# Designing a minibinder for the cyclin-dependent kinases regulatory subunit

The surface covered by our binder was a patch of β-sheet, rich in aromatic side chains and bordered by loops. It belonged to a eukaryotic cyclin-dependent kinases regulatory subunit, and a helical minibinder of 63 residues lay across it.

Target sequence: MSGRPEVNYSDKYYDSEFEYRHVIITPEMIKMLPKDETHLTGEPRPLLSEFQWRSMGVQQSRGWEHYLWHKPSPEVLLFRRPINYQQMIDAQQAAQAQIVAPMQ

Starting binder: SELEEEFYRLKRQLEPDKGIIFPIMAFFKKSFAGADPERRRRILEEYIAFFKELIAAQEAAAQ

Computed backbone of the complex, before any changes:
């Protein structure tokens, strides 16, 4: 089964505002992408919603957004989320722990 | 070459946007490495076209 296509998840990379990751999808998943009709409509190709990329099989934590089509290699999905996202979630979880009385 | 000069000229215009240029350069380098001259020309043409679309989109958003 080593020849079966797999979804490839990159390591993260960063700038001052965002962390980024790209995901290389399988040929079967490429078939599920919305068609690029810009040449017909003049409108930018719609980005994938979270529901769409999760439904096709991309598995990753919360907060990631598809932000750009990599047209030269359509199997590449580009994702980003705020650089402080995990800190925001950790702070929110810590604040919830302070509000909710210990129970168990 | 003339295509390579065009590529880097357009790249410079996109360089301030790290989320655009960083992944583009990663995939460009992977595709370009080891490619024969004809494949390299086509890769350059594809990325040049892509850069022009991205720059045009940035200019439209600034209007």

The structures and binding effects here were all computed, not measured, and may be mistaken.

The binder's second helix ran over the target's strand residues His22, Val76 and Leu78 and reached the loop carrying Tyr13 and Asp15. Its third helix faced another target loop, at His70, Lys71 and Pro72. At each step, mutations were made in the template, the best design so far, and the variant was compared with it.

## The edges of the interface

Step 1 was Lys18→Pro, at the start of the second helix, where the lysine rested against the target's Asp15. The variant was a poorer predicted binder. Proline hardly reached Asp15, and giving up a long, positive side chain beside an acid may have been the cost.

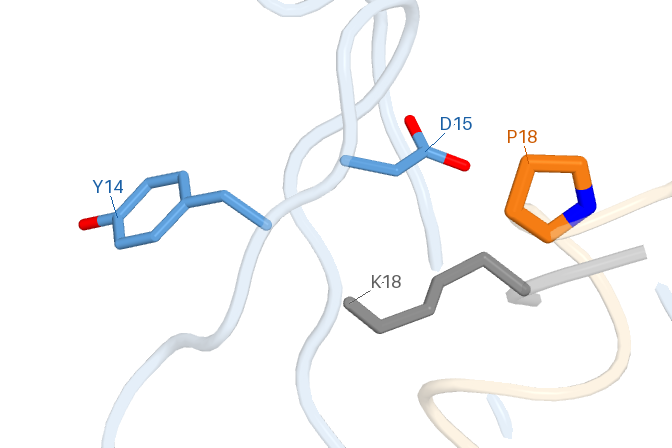
Lys18→Pro beside target Tyr14 and Asp15, with the old side chain in gray, the new one in orange and target residues in blue. Each close-up shows one of several predicted models, with close polar atoms joined by dashes; the text follows the consensus of the predictions, so the two can differ.

Step 2 combined Lys18→Ile + Phe22→Leu + Phe50→Gln. The old residues had touched the target's Asp15, Tyr13 and His70–Pro72 stretch, respectively. The set was computed to be unfavorable. Ile18 and Leu22 kept their partners, while Gln50 hydrogen-bonded to the backbone of target Trp69 and Lys71 but left His70 and Pro72. The binder's Glu46 gained contact with Pro72, and its Glu53 stopped lying against Lys71. Polar bonds may have been a poor trade for the ring, though no mutation was isolated.

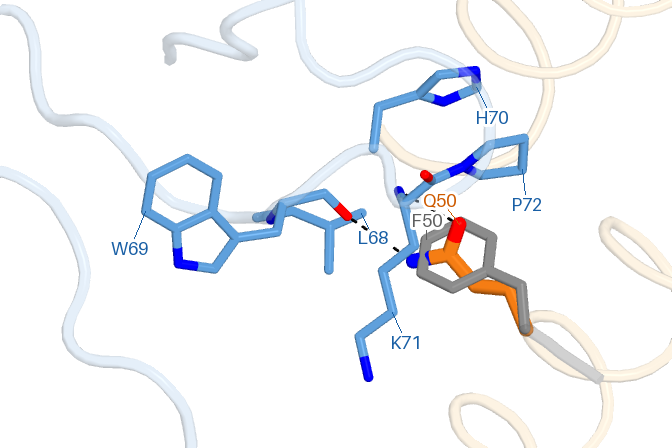
Phe50→Gln beside the target loop from Leu68 to Pro72.

In step 3, Glu53→Met replaced a third-helix glutamate that lay along the target's Lys71 and formed a salt bridge with it. This was predicted to be harmful. Methionine still touched the lysine but could not pair with its charge, a likely reason for the decline. The binder's Lys18 also lost contact with Asp15.

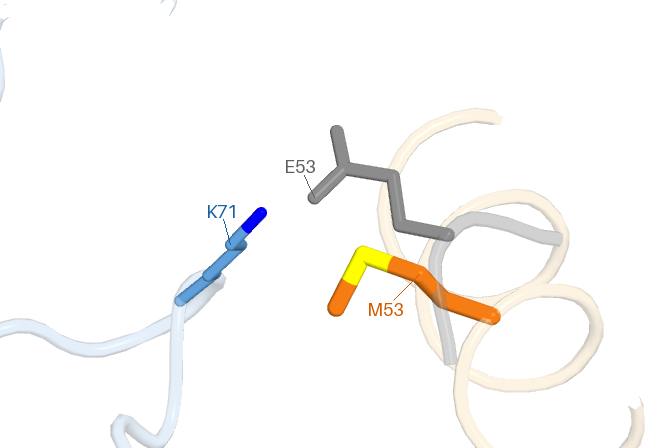
Glu53→Met next to target Lys71.

## The sheet and the His70 loop

Step 4, Phe27→Tyr, added a hydroxyl to a second-helix ring that sat against the target's His22, His70 and Val76. The result was a poorer predicted binder. Tyrosine kept Val76 but left both histidines, meeting target Ile24 and Ser73 and hydrogen-bonding to Glu75. Accommodating the hydroxyl apparently drew the ring into a less useful position.

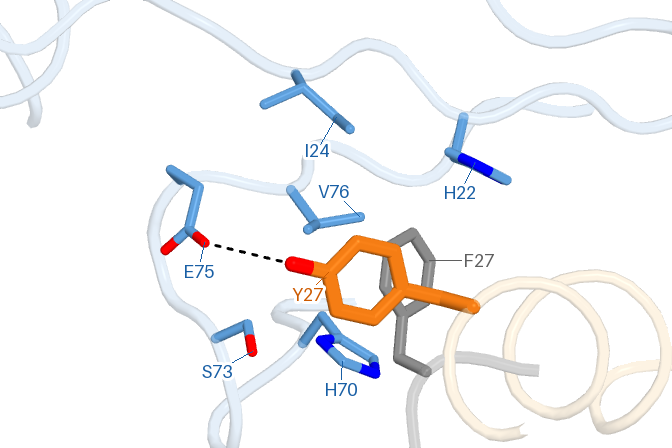
Phe27→Tyr among target His22, Ile24, His70, Ser73, Glu75 and Val76.

The binder's Tyr47, on the third helix, hydrogen-bonded to the target's His70 and leaned on both His70 and Pro72. Step 5 made Tyr47→Asp, which was computed to be strongly unfavorable. The short aspartate only grazed those residues, so the hydrogen bond and the ring's broad contact disappeared together.

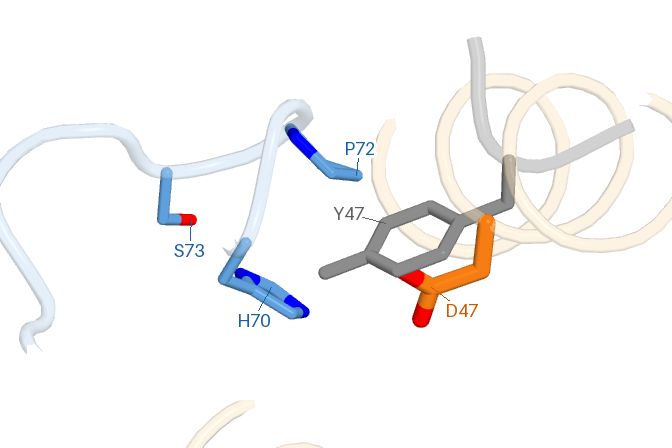
Tyr47→Asp facing target His70, Pro72 and Ser73.

Step 6 changed the same tyrosine, with the same partners, by Tyr47→Met. This gave a much poorer predicted binder. Methionine did reach His70 and Pro72, but made no hydrogen bond. Nonpolar contact alone seemed insufficient, suggesting that the hydroxyl, the flat ring or both mattered.

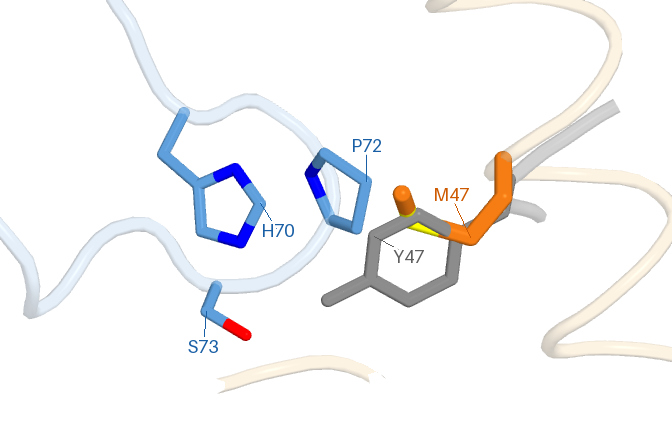
Tyr47→Met facing target His70, Pro72 and Ser73.

Step 7 brought Phe22→Trp + Phe27→Gln + Glu46→Ile. Phe22 had rested on the target's Tyr13 and Phe27 on His22, His70 and Val76, while Glu46 just brushed Pro72. The combination was predicted to be very harmful. The binder could no longer be placed reliably, leaving no new contacts to interpret. A bulky tryptophan might have crowded Tyr13, but that remained a guess.

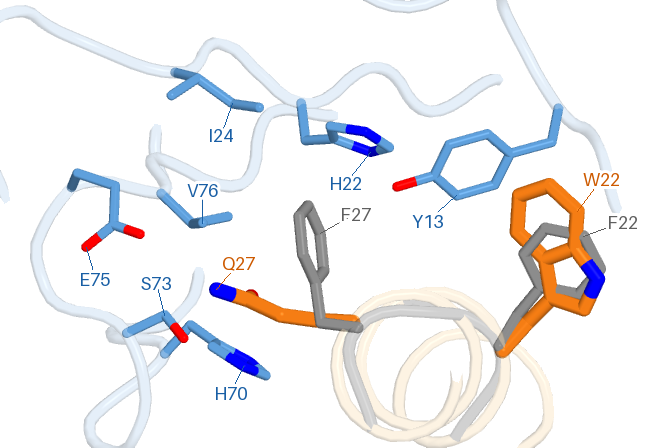
Phe27→Gln and Phe22→Trp laid onto the template's pose, near target Tyr13, His22, His70 and Val76.

Next, step 8 made Pro23→Lys + Phe50→Met + Glu53→Leu. The proline had nestled against the target's Tyr13 and Leu78, the phenylalanine covered His70 through Pro72, and the glutamate paired with Lys71. Together these were computed to be highly unfavorable, and the binder's position became uncertain. Putting a charge against a nonpolar patch, removing a ring and forfeiting the salt bridge could each have contributed.

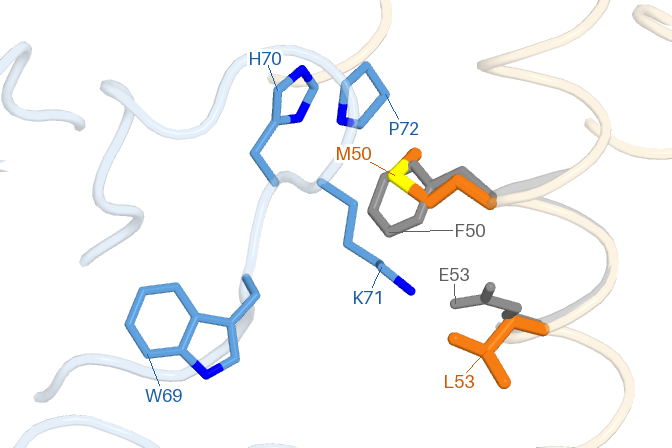
Phe50→Met and Glu53→Leu overlaid on the template's pose, beside target Trp69 through Pro72.

## The third helix and the face over the sheet

Step 9, Phe51→Leu, concerned a third-helix residue with no lasting contact with the target. The variant was a better predicted binder and became the template. Leucine made no steady contact either, so its contacts did not explain the gain. Perhaps the smaller side chain let the binder's helices settle differently.

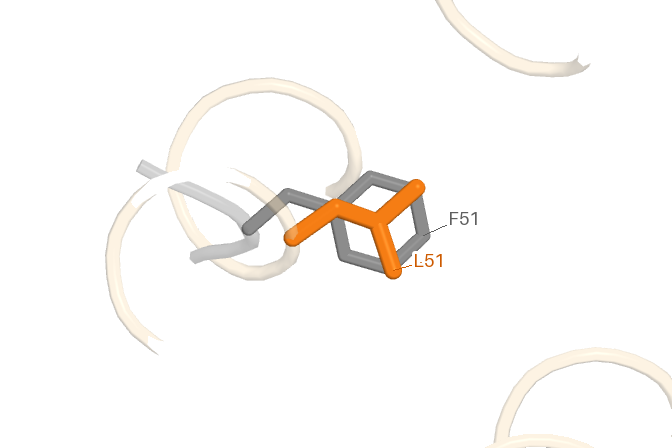
Phe51→Leu, with no target residue near enough to be drawn.

Step 10 made Phe22→Thr + Ile24→Val + Phe27→Asn along the second helix. In this template, Phe22 touched the target's Tyr13, the binder's Ile24 met His70, and Phe27 lay on target His22, Ile24 and Val76. The trio was predicted to be helpful and was carried forward along with Leu51. Thr22 retained Tyr13, Val24 scarcely reached His70, and Asn27 kept only Val76, while the binder's Pro23 gained target His22. Smaller side chains may have let the helix sit closer, although none could be credited individually.

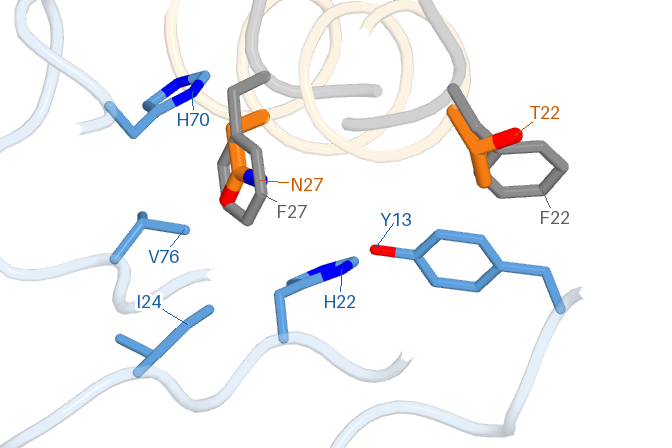
Phe27→Asn and Phe22→Thr near target Tyr13, His22, Ile24, His70 and Val76.

In step 11 came Ala26→Ile + Ala33→Glu + Phe50→Tyr. Ala26 had skimmed the target's His22, Ala33 had no steady partner, and Phe50 now met Leu68 as well as His70 through Pro72. Predicted binding was essentially unchanged, and the template stayed. Ile26 reached His22, Asn27 hydrogen-bonded to it, and Pro23 lost it; Glu33 found no partner. Tyr50 bonded to the backbone of target Trp69 but left Leu68. The gains and losses may have cancelled.

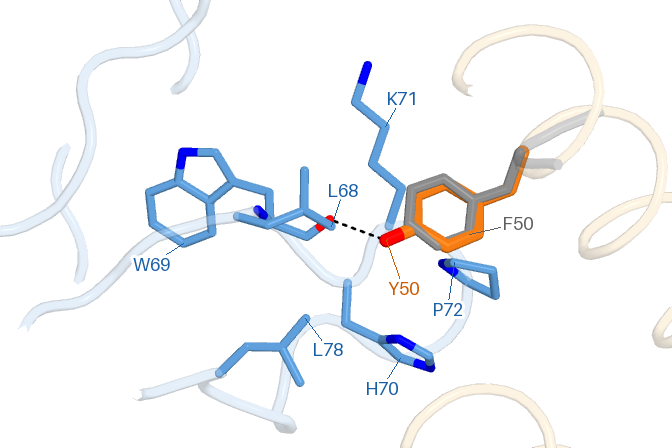
Phe50→Tyr beside target Leu68 through Pro72 and Leu78.

Step 12 was Asp17→Tyr + Ala26→Phe + Tyr47→Phe. Asp17, in a binder loop, sat near the like-charged target Asp15; Ala26 skimmed His22; and Tyr47 held its hydrogen bond to His70. This was a far poorer predicted binder. Tyr17 had no steady partner, Phe26 met Tyr13 and His22, and Phe47 kept the ring contacts without the hydrogen bond.

The second helix also rearranged its contacts. Thr22 left target Tyr13 for Asp15 and Tyr20, Pro23 met Tyr20, Lys18 left Asp15, and Gly19 lost its backbone hydrogen bond to target Tyr67. The missing hydroxyl fitted the earlier losses at position 47, but the other mutations could also have been responsible.

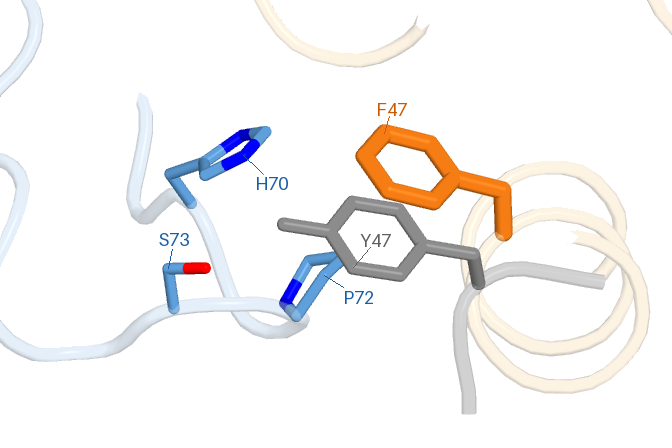
Tyr47→Phe facing target His70, Pro72 and Ser73.

Step 13, Asn27→Phe, restored the original ring where asparagine touched only the target's Val76. It was predicted to be harmless but no help, and Asn27 stayed. The ring met target His22, Ile24, His70 and Val76, while Pro23 lost His22. More contact here brought no evident benefit, which suggested that step 10 owed its gain mainly to the changes at 22 or 24.

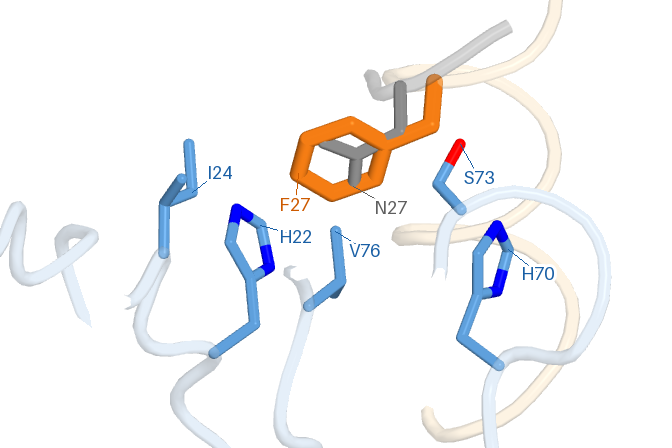
Asn27→Phe among target His22, Ile24, His70, Ser73 and Val76.

## The Asp15 and Lys71 loops

Step 14 joined Lys18→Pro + Ala33→Glu + Phe50→Tyr. Lys18 by now touched the target's Tyr14 and Asp15, Ala33 had no regular contact, and Phe50 lay against Leu68 and His70 through Pro72. The set was computed to be neutral and was not kept. Pro18 held only Asp15, Glu33 stayed unengaged, and Tyr50 exchanged Leu68 for contact and a hydrogen bond with Trp69. Unlike in step 1, proline still reached Asp15, perhaps explaining why it was tolerated.

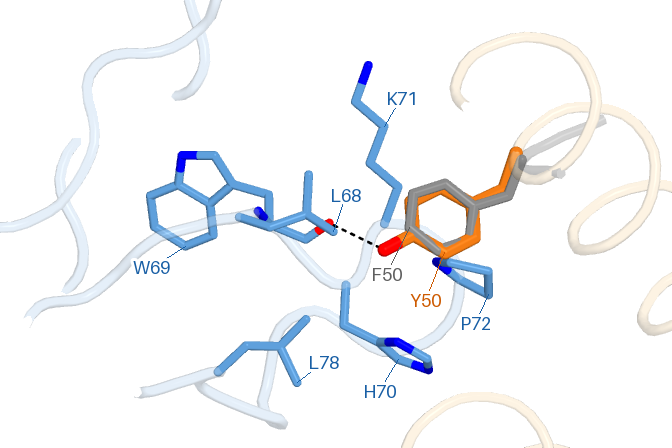
Phe50→Tyr near target Leu68, Trp69, His70, Lys71, Pro72 and Leu78.

Step 15 tested Phe50→Tyr alone, on the ring that touched target Leu68, His70, Lys71 and Pro72. The variant was neither a better nor a poorer predicted binder. Tyrosine again bonded to the Trp69 backbone and gave up Leu68. Either ring apparently served, perhaps because both covered His70 through Pro72.

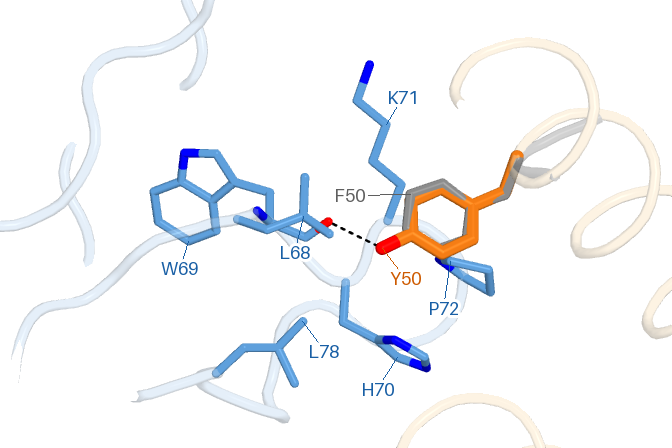
Phe50→Tyr against the target's Leu68–Pro72 loop, with Leu78 nearby.

For step 16, the mutations were Lys18→Pro + Ala26→Ile + Phe50→Tyr, at residues that met target Tyr14 and Asp15, grazed His22, and covered the His70 loop, respectively. They were predicted to make little difference, and the template stood. Pro18 kept Asp15, Ile26 rested on His22, and Tyr50 bonded to Trp69. As in step 11, fuller contact from position 26 came with no net gain.

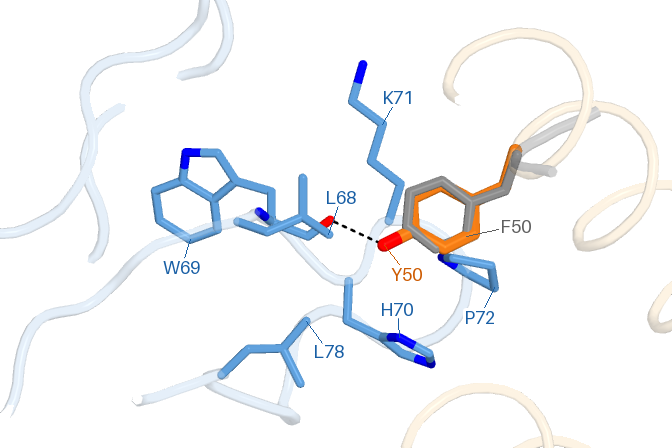
Phe50→Tyr with target Leu68 through Pro72 and Leu78 around it.

Step 17 made Asp17→Leu + Glu46→Ser + Leu54→Met. Asp17 was close to the target's Asp15, Glu46 brushed Pro72, and Leu54, on the third helix, sat against Leu68. The combination was computed to be severely unfavorable, and no trustworthy arrangement of the complex emerged. Removing a possible charge repulsion did not rescue it. Asp17 may have supported the binder's own loop, or the leucine pairing may have mattered.

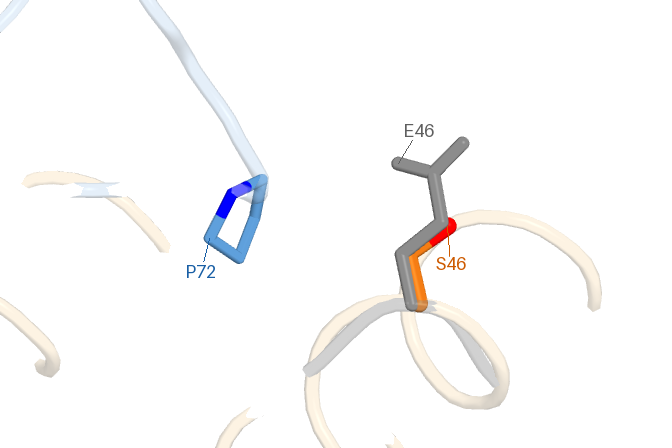
Glu46→Ser superimposed on the template's pose, near target Pro72.

Step 18, Lys30→Leu, altered a second-helix residue that only just reached the target's Ile24. It was predicted to be harmless, without benefit, and was not adopted. Leucine was equally marginal there, although the binder's Asn27 picked up His70. Position 30 was probably too peripheral for this swap to count.

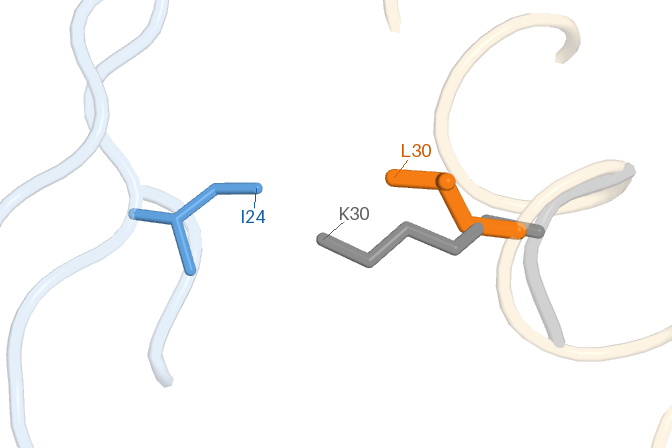
Lys30→Leu near target Ile24.

Step 19 combined Asp17→Ser + Lys18→Arg + Glu53→Leu. Asp17 neighbored the target's Asp15, Lys18 touched Tyr14 and Asp15, and Glu53 formed the salt bridge to Lys71. A much poorer predicted binder resulted, with no dependable placement on the target. Leucine could not make the salt bridge, echoing step 3, but the changes at 17 and 18 may have added to the damage.

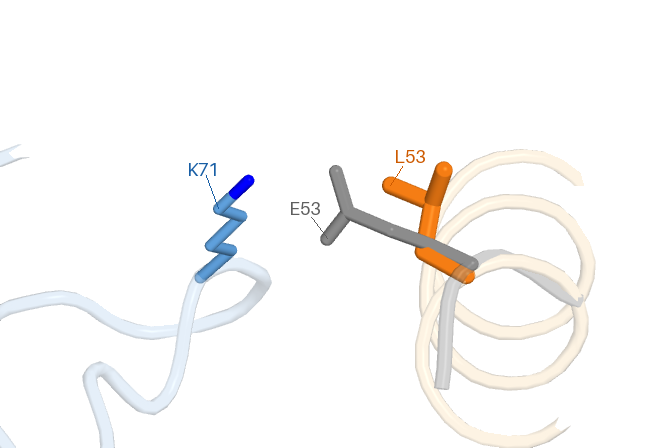
Glu53→Leu set onto the template's pose, beside target Lys71.

## The interface as a whole

The best design was the template from step 10, carrying Phe22→Thr + Ile24→Val + Phe27→Asn + Phe51→Leu. It was a far better predicted binder than the starting design, and its interface was modelled with confidence.

Final binder: SELEEEFYRLKRQLEPDKGIITPVMANFKKSFAGADPERRRRILEEYIAFLKELIAAQEAAAQ

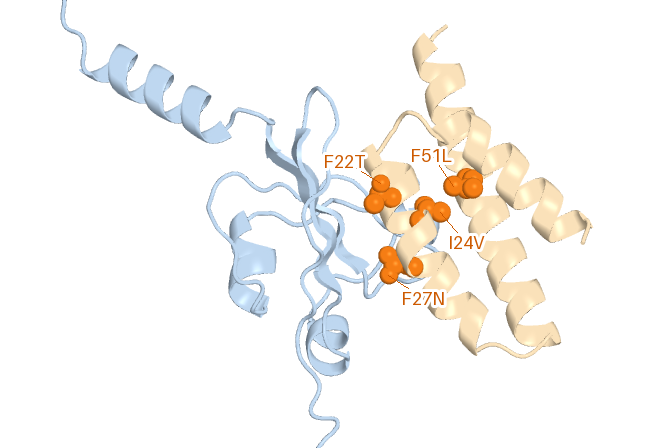
The final complex, with the target in pale blue, the binder in pale orange and the side chains that differ from the start as orange spheres.

So what did this target want? The predictions favored a third helix fitted to its His70–Pro72 loop. Binder position 47 called for tyrosine, with a ring against His70 and Pro72 and a hydrogen bond to His70. Position 50 took phenylalanine or tyrosine equally well, and position 53 favored glutamate opposite Lys71. Leu54 met target Leu68, while leucine beat phenylalanine at 51 without steadily touching the target.

On the second helix, the predictions favored the smaller pairing of Thr22, against target Tyr13, and Val24. Position 27 accepted asparagine or phenylalanine over Val76. The design also retained Pro23 against target Tyr13, His22 and Leu78, Gly19 bonded to Tyr67, and Lys18 beside Tyr14 and Asp15, although the first two were never tested alone and proline at 18 was tolerated in later combinations.

The predictions argued against replacing Tyr47, removing the charge at 53 or putting tyrosine at 27. They also urged caution with the binder's Asp17: despite its like-charged neighbor, every variant lacking it fared much worse, though always with other mutations present. An added hydrogen bond or a larger contact was not in itself enough to improve predicted binding.